Target, a DUF2513 domain-containing protein from an unclassified Bradyrhizobium: MTRNMDTIRTLLLRLEALPIPTGAPFVLIDGNSEGVKVLADEDPRDLTYHLGLLKDKGLITSPGTNNMDSRIRFSGLSWDGYDFLDSVRDDKIWLKTKGAVERAGGFTLDLIIDLAKGFLKKQIENQTGIKL

Starting design, a 64-residue minibinder: MSLRERILRRAEELAERFAAELGVDEIDITMGYDEDGEPAADMDFVTPDDISLVVQYSAEFLNQ

Folding the sequences together gives this model.
Amino acid sequence: MTRNMDTIRTLLLRLEALPIPTGAPFVLIDGNSEGVKVLADEDPRDLTYHLGLLKDKGLITSPGTNNMDSRIRFSGLSWDGYDFLDSVRDDKIWLKTKGAVERAGGFTLDLIIDLAKGFLKKQIENQTGIKL
Amino acid sequence: MSLRERILRRAEELAERFAAELGVDEIDITMGYDEDGEPAADMDFVTPDDISLVVQYSAEFLNQ
Repeated sequence: MTRNMDTIRTLLLRLEALPIPTGAPFVLIDGNSEGVKVLADEDPRDLTYHLGLLKDKGLITSPGTNNMDSRIRFSGLSWDGYDFLDSVRDDKIWLKTKGAVERAGGFTLDLIIDLAKGFLKKQIENQTGIKL
Repeated sequence: MSLRERILRRAEELAERFAAELGVDEIDITMGYDEDGEPAADMDFVTPDDISLVVQYSAEFLNQ
């Protein structure tokens, strides 16, 4: 299985929208969880793989002890998770960011964030006439 | 009361609160074990927006 930029962004959007009830310490999720899997053709194994990447990178909060189960304890996005998601939330910014990542021949979350913020800056400059 | 019974009793209390908060008619509670092999209750419910959630309550949270 390989990292997929669209899957990372889509999972963070779906996780942000999960209705975790007040007082719950976490929910258990994996690629089979309906709150994470919105489309019937999504491969649960690929979603589970990407959930693990989100946890390992620290983009989501996973409270408690060692997570050796395929299911992940999820209690919310971390600050880093929100910073990434806010950078790429706009579809136009996301499309430009993907194109630049493909041309760069590399793929890291830090590169994605830097490119997305750059495109957002250009968009604001174009809309306002102000150089940032 | 046994550890398993204490966990179940607390999960039932939480399930009533979660159901009321989320507008869910019922929550299925299943006793089992967490990833560390400790007794745990899984509270399975579906929100009105058709989102399925599993909240797990284990011995580590009994002391609140």

The site on the target centers on a proline-rich loop, Leu18 to Phe26, and the strand that follows through Leu28. Nearby are a polar loop, Pro63 to Arg71, along with Arg73 and the helical Glu34 and Gly35. The binder meets this surface with its first helix, its strands and its loops.

The structures here are models, so every effect on binding is a prediction, not a measurement. Each round mutates the current lead, initially the starting design, and is compared with it.

## Round 1

Where do Glu21 to Leu, Asp34 to Glu and Glu60 to Asp belong: stronger binder, weaker binder or no change?

Prediction: much weaker, with no reliable pose. Binder Glu21 hydrogen-bonds to target Thr22, which a leucine side chain cannot do. Shortening Glu60 may also strain its salt bridge to target Arg73, a residue that binder Asp34 only grazes.

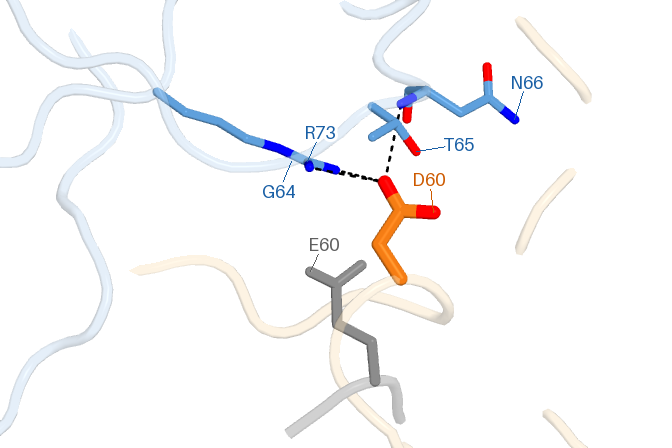
Glu60 to Asp near target Thr65 and Arg73, with the old side chain gray, the new one orange and target residues blue. Only one of the repeated predictions is pictured each time, with dashes for its possible hydrogen bonds; the discussion ignores those that don't recur across predictions.

## Round 2

Do Phe45 to Leu, Ser52 to Ala and Val55 to Ile make a better binder?

Prediction: no, a far worse one that fails to dock convincingly. Binder Phe45 and Val55 both rest on target Pro21, and Val55 also meets Ala24, so resizing them may spoil a close fit. Binder Ser52 has little contact to lose.

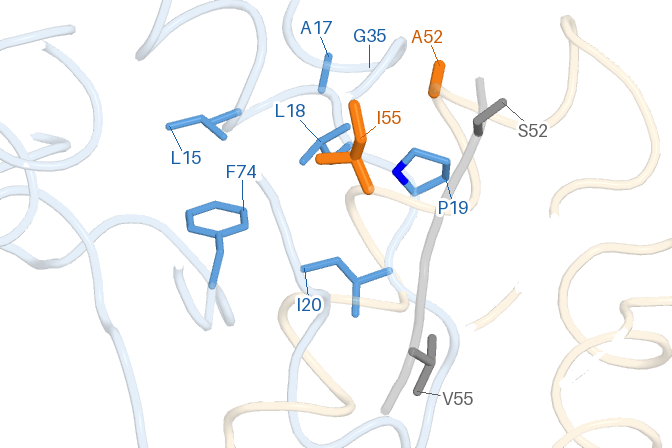
Val55 to Ile and Ser52 to Ala, overlaid on the earlier pose, with target Leu18, Pro19 and Gly35.

## Round 3

Does the variant with Ile51 to Thr, Leu53 to Phe and Gln56 to Tyr show enhanced affinity?

Prediction: no, sharply diminished, and its placement is uncertain. All are in the binder's third strand, where Ile51 and Leu53 cover target Pro19 and Gln56 lies against target Phe26 and Leu28. The new rings may be awkward here, while threonine offers less nonpolar surface.

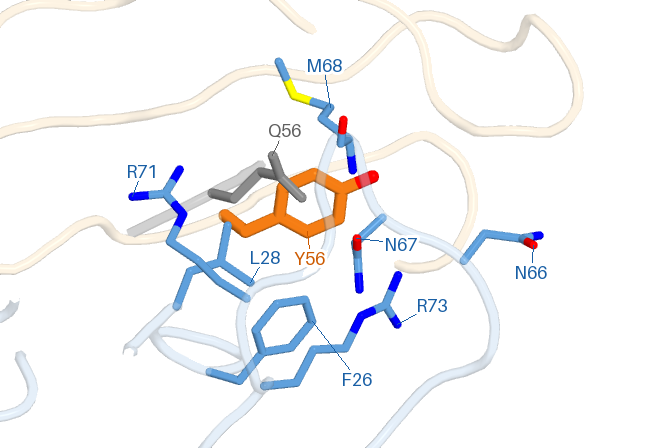
Gln56 to Tyr beside target Phe26 and Leu28.

## Round 4

Stronger, weaker or unchanged: how does the binder fare with Leu22 to Met, Val55 to Ala and Gln56 to Trp?

Prediction: far weaker, without a trustworthy pose. Binder Leu22 and Val55 help enclose target Pro21. Alanine could leave a gap there, and tryptophan may crowd the spot Gln56 occupies on the target's strand.

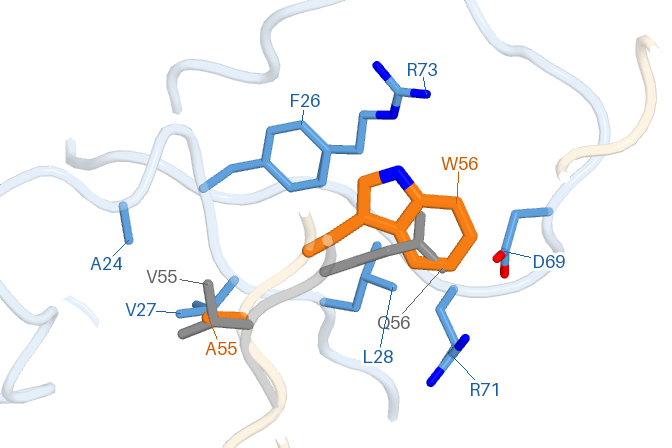
Gln56 to Trp and Val55 to Ala near target Ala24, Phe26 and Leu28.

## Round 5

Is the binder better with Phe45 to Leu, Glu60 to Ser and Phe61 to His?

Prediction: no, worse. Binder Leu45 still touches target Pro21, and His61 keeps phenylalanine's contacts with target Pro25 and Phe26. Ser60, however, gives up the salt bridge to target Arg73, a plausible cost that new packing elsewhere does not appear to repay.

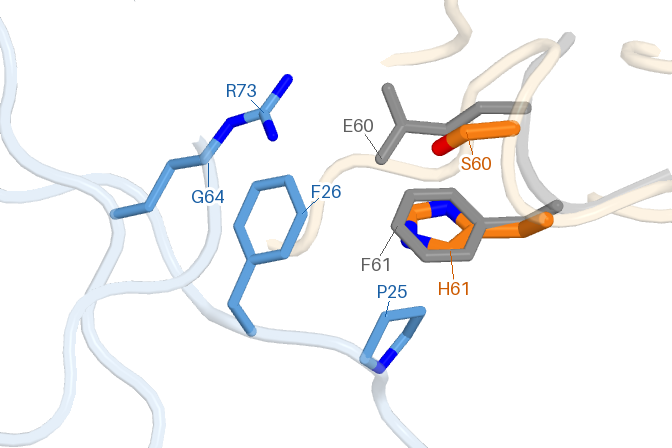
Phe61 to His and Glu60 to Ser with target Pro25, Phe26 and Arg73.

## Round 6

Do Ile51 to Tyr, Val54 to Ile and Glu60 to Trp enhance affinity over the current lead?

Prediction: no, it falls, and no dependable pose emerges. Each adds bulk at a contact: binder Ile51 on target Pro19, and Val54 on target Leu28. Tryptophan also removes the charge that pairs with target Arg73.

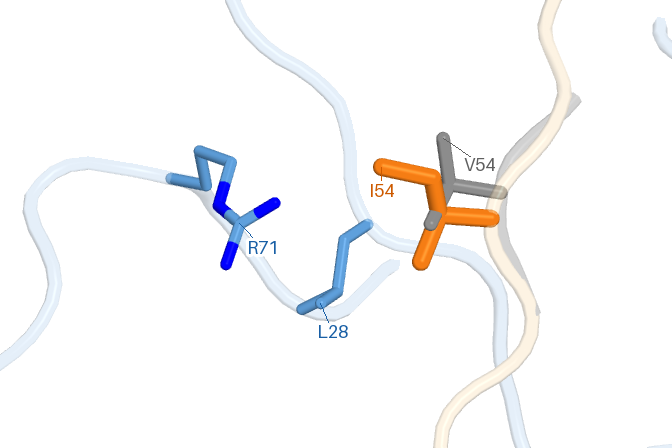
Val54 to Ile near target Leu28 and Arg71.

## Round 7

Which bin fits Leu14 to Met, Asp44 to Pro and Ser52 to Pro: stronger, weaker or no change?

Prediction: stronger, and this becomes the current lead. In the binder's helix, Met14 reaches target Gly23, where leucine had no steady contact. Pro52 settles against target Glu34, which serine only brushed, while Pro44 stays off the target. Other contacts shift both ways, so no single mutation can take the credit.

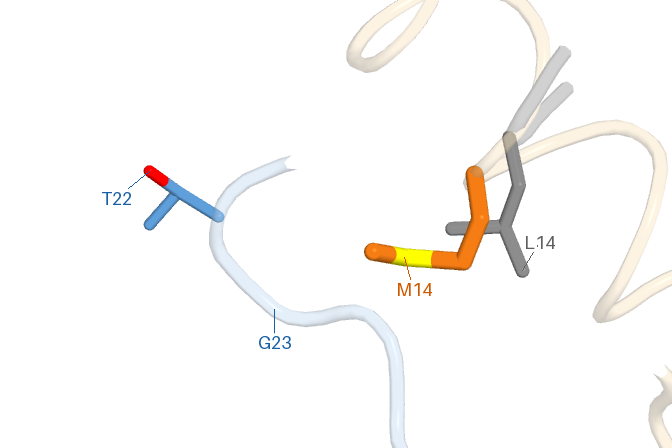
Leu14 to Met beside target Thr22 and Gly23.

## Round 8

Do Val24 to Ile and Asp28 to Thr improve the binder?

Prediction: yes, and both are carried forward. Neither loop position steadily touches the target before or after, and some contacts disappear, including binder Met14 with target Gly23. The interface does not explain this gain.

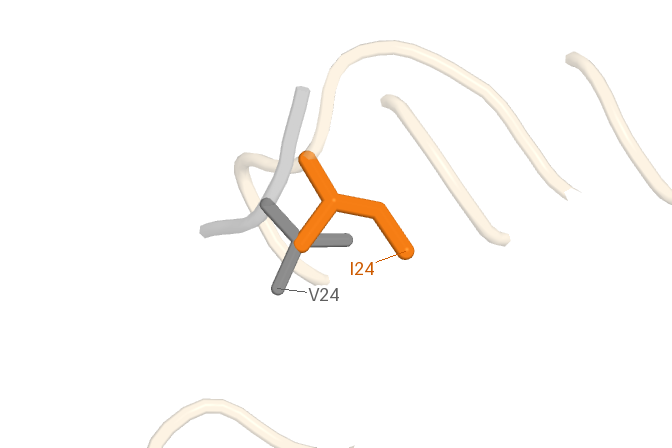
Val24 to Ile, with no target residue close enough to draw.

## Round 9

Is affinity enhanced by Phe18 to Glu, Thr47 to Val and Phe61 to Trp?

Prediction: no, greatly diminished, with docking unresolved. Binder Phe18 lies across target Pro21, Gly23 and Ala24, a nonpolar patch that probably suits a charge poorly. The other mutations alter the binder's contact with target Pro19 and enlarge the ring against target Pro25, Phe26 and Pro63.

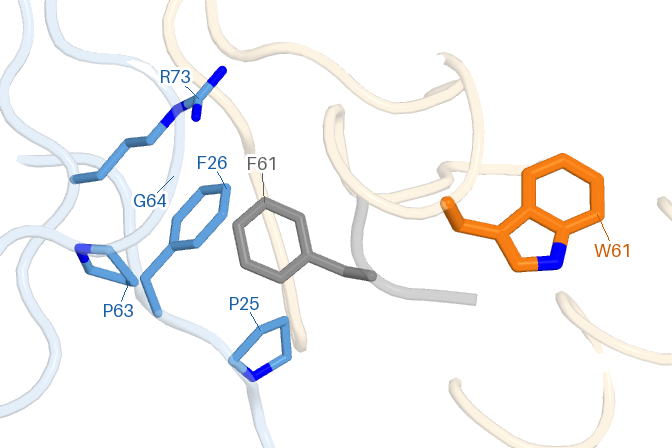
Phe61 to Trp, overlaid on the earlier pose, with target Pro25, Phe26 and Pro63.

## Round 10

Do Glu35 to Trp and Val54 to Asn give a stronger binder, a weaker one or no change?

Prediction: a much weaker one. Binder Trp35 packs against target Met68 and Asp69 and hydrogen-bonds to the latter. But glutamate's salt bridge to target Arg71 and hydrogen bond to Ser70 are gone, and these may be worth more. Binder Asn54 keeps the backbone bond to target Leu28, though asparagine generally suits strands less well than valine.

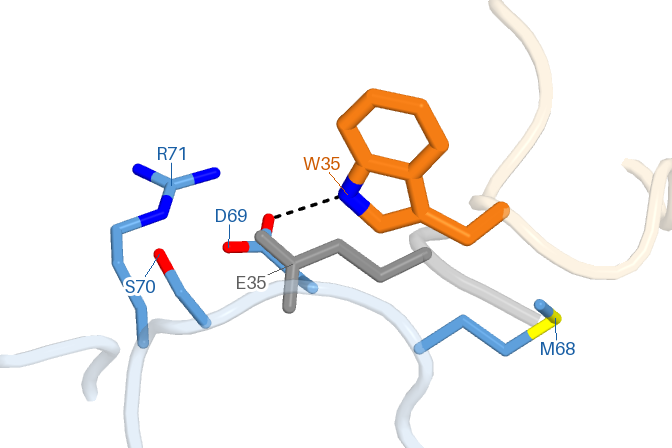
Glu35 to Trp among target Met68, Asp69, Ser70 and Arg71.

## Round 11

Do Glu35 to Arg, Glu60 to Arg and Phe61 to Tyr make this a better binder?

Prediction: no, far worse, with no settled pose. The binder's glutamates pair with target Arg71 and Arg73, so reversing their charges likely turns attraction into repulsion. The effect of tyrosine's added hydroxyl cannot be separated out.

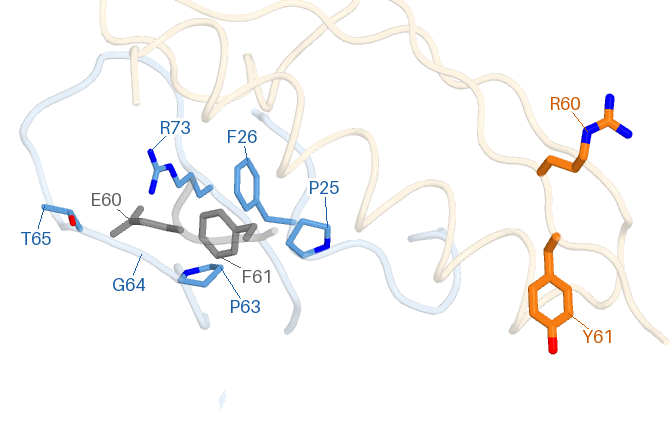
Phe61 to Tyr and Glu60 to Arg, overlaid on the earlier pose, with target Phe26, Thr65 and Arg73.

## Round 12

Does the variant with Phe18 to Tyr, Thr28 to Asp and Phe61 to Asp have higher affinity?

Prediction: no, lower. Binder Tyr18 gains a hydrogen bond to the backbone of target Ala24 but leaves Gly23, and Asp28 makes no contact. Asp61 keeps target Pro25 while losing Phe26 and Pro63. Its neighbor Glu60 loses the bridge to target Arg73, suggesting the ring helps position this binder loop.

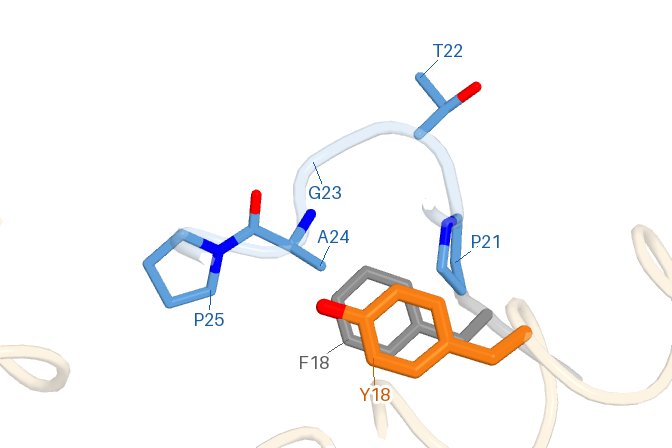
Phe18 to Tyr over target Pro21, Gly23 and Ala24.

## Round 13

How would you sort Thr47 to Arg, Gln56 to Met and Phe61 to Met: stronger, weaker or the same?

Prediction: much weaker, and the complex is uncertain. Arginine puts a long, charged side chain where binder Thr47 meets target Pro19. The methionines replace an amide and a flat ring that both rest on target Phe26, and may match its shape less well.

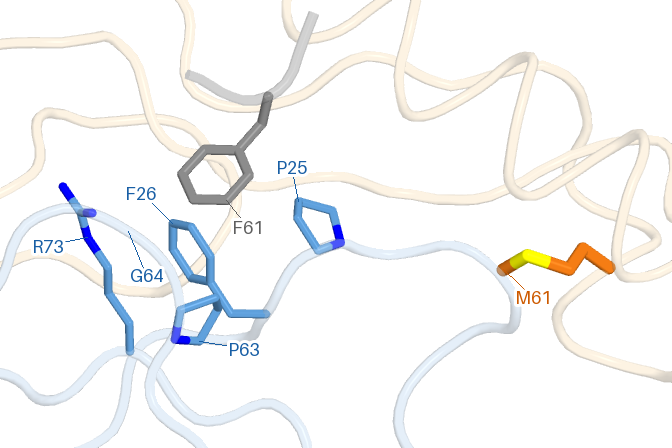
Phe61 to Met, overlaid on the earlier pose, near target Pro25, Phe26 and Pro63.

## Round 14

Is this a better binder with Pro44 to Asn and Ile51 to Thr?

Prediction: no, a worse one, despite added contacts elsewhere. Binder Thr51 touches target Pro19 instead of isoleucine's partners, Leu18 and Glu34. Position 44 stays clear of the target, so the cost could be either poorer packing or the loss of proline's stiffness.

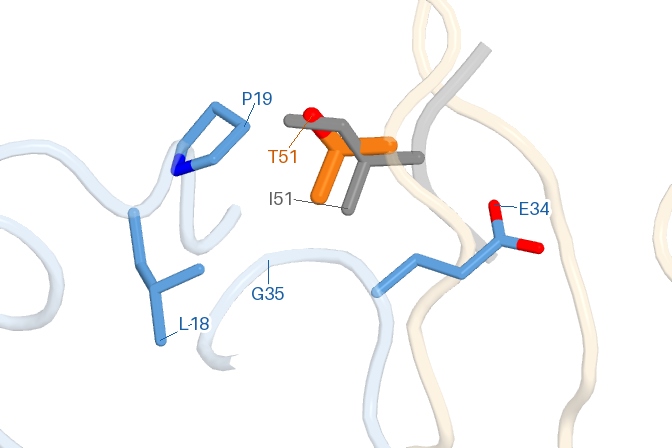
Ile51 to Thr near target Leu18, Pro19 and Glu34.

## Round 15

Do Thr47 to Phe, Tyr57 to Arg and Glu60 to Asn raise affinity?

Prediction: no, it drops steeply, leaving no credible pose. Binder Thr47 and Tyr57 lean on target Pro19 and Pro25, where added bulk or charge may fit badly. Neutral asparagine cannot replace Glu60's salt bridge to target Arg73.

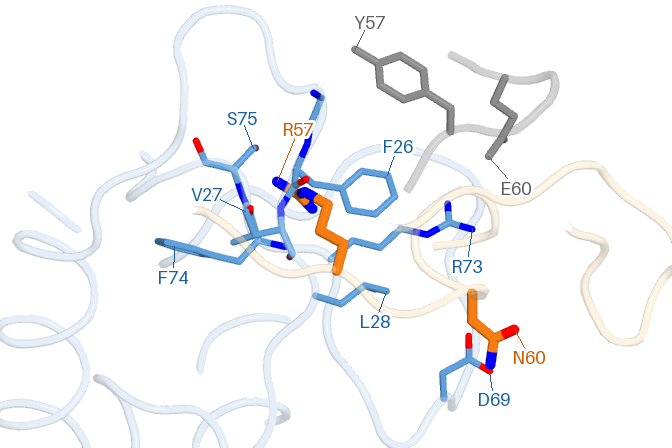
Glu60 to Asn and Tyr57 to Arg, overlaid on the earlier pose, with target Pro25, Phe26 and Arg73.

## Round 16

Stronger, weaker or no change for Glu21 to Pro, Leu53 to Ala and Glu60 to Lys?

Prediction: far weaker, with no clear docking. Proline removes the side chain that hydrogen-bonds to target Thr22 and may distort the binder's helix. Alanine trims the side chain touching target Leu18, Pro19 and Val27, and lysine brings a like charge toward target Arg73.

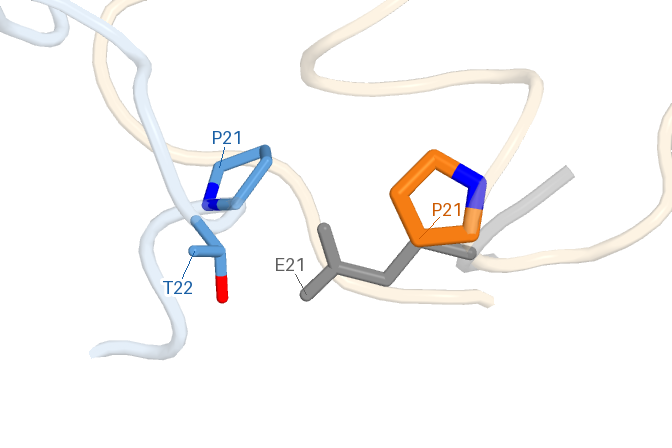
Glu21 to Pro, overlaid on the earlier pose, beside target Pro21 and Thr22.

## Round 17

Do Phe18 to Ser and Gln56 to Trp yield a better binder?

Prediction: no, a much worse one that cannot be placed reliably. Serine is probably too small to cover target Pro21, Gly23 and Ala24. Tryptophan may crowd target Phe26 and Leu28, though it is never tested alone.

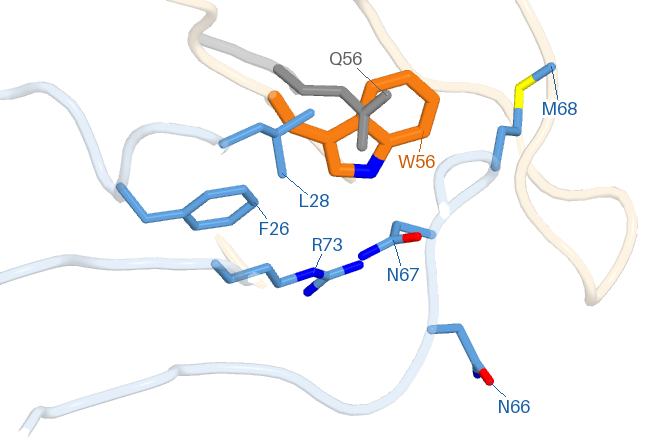
Gln56 to Trp near target Phe26 and Leu28.

## Round 18

Do Pro39 to Leu, Asp50 to Gly and Leu62 to Glu enhance affinity over the current lead?

Prediction: yes, and all are kept. None steadily touches the target before or after, so the effect is presumably indirect. Binder Gln56 gains a backbone hydrogen bond with target Phe26, Asp36 bonds to the backbone of target Asn67, and Met14 meets target Pro25. Binder Tyr57 and Phe61 leave that proline, and Leu53 leaves target Val27.

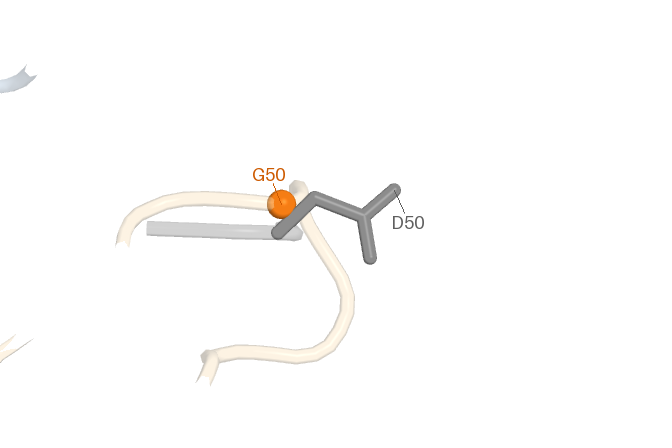
Asp50 to Gly, with no target residue near enough to show.

## What this target wants

The best design combines rounds 7, 8 and 18. It is predicted to bind far better than the start, with a confidently modeled interface.

Final sequence: MSLRERILRRAEEMAERFAAELGIDEITITMGYDEDGELAADMPFVTPDGIPLVVQYSAEFENQ

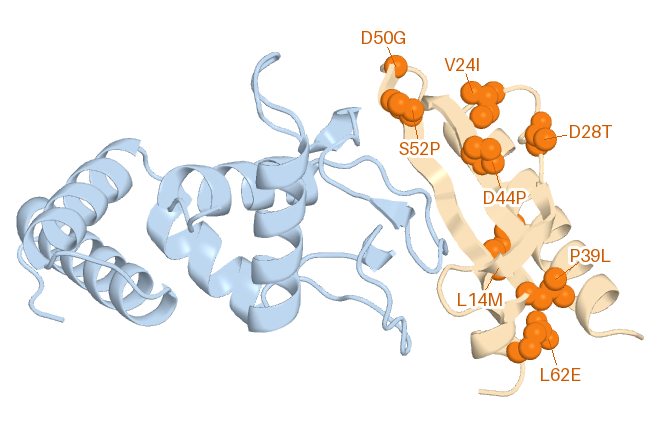
The final complex, with the target pale blue, the binder pale orange and side chains that differ from the start as orange spheres.

Mutations always come in groups here, so lessons about single positions are inferences. The predictions favor nonpolar cover for the target's proline-rich loop: binder Phe18, Phe45 and Val55 around target Pro21, and binder Thr47, Ile51 and Leu53 on target Pro19. Binder Phe61 supplies a ring against target Phe26 and Pro63. Along the strand, binder Val54 and Gln56 pair backbones with target Leu28 and Phe26.

At the polar contacts, the predictions favor acidic side chains. Binder Glu21 hydrogen-bonds to target Thr22, Glu35 pairs with target Arg71, and Asp34 and Glu60 pair with target Arg73.

They disfavor removing or reversing the glutamates' charges, putting a large ring at binder position 56, and replacing Phe18 or Phe61. The predicted gains all leave these anchors in place and change residues at the rim of the interface or away from it.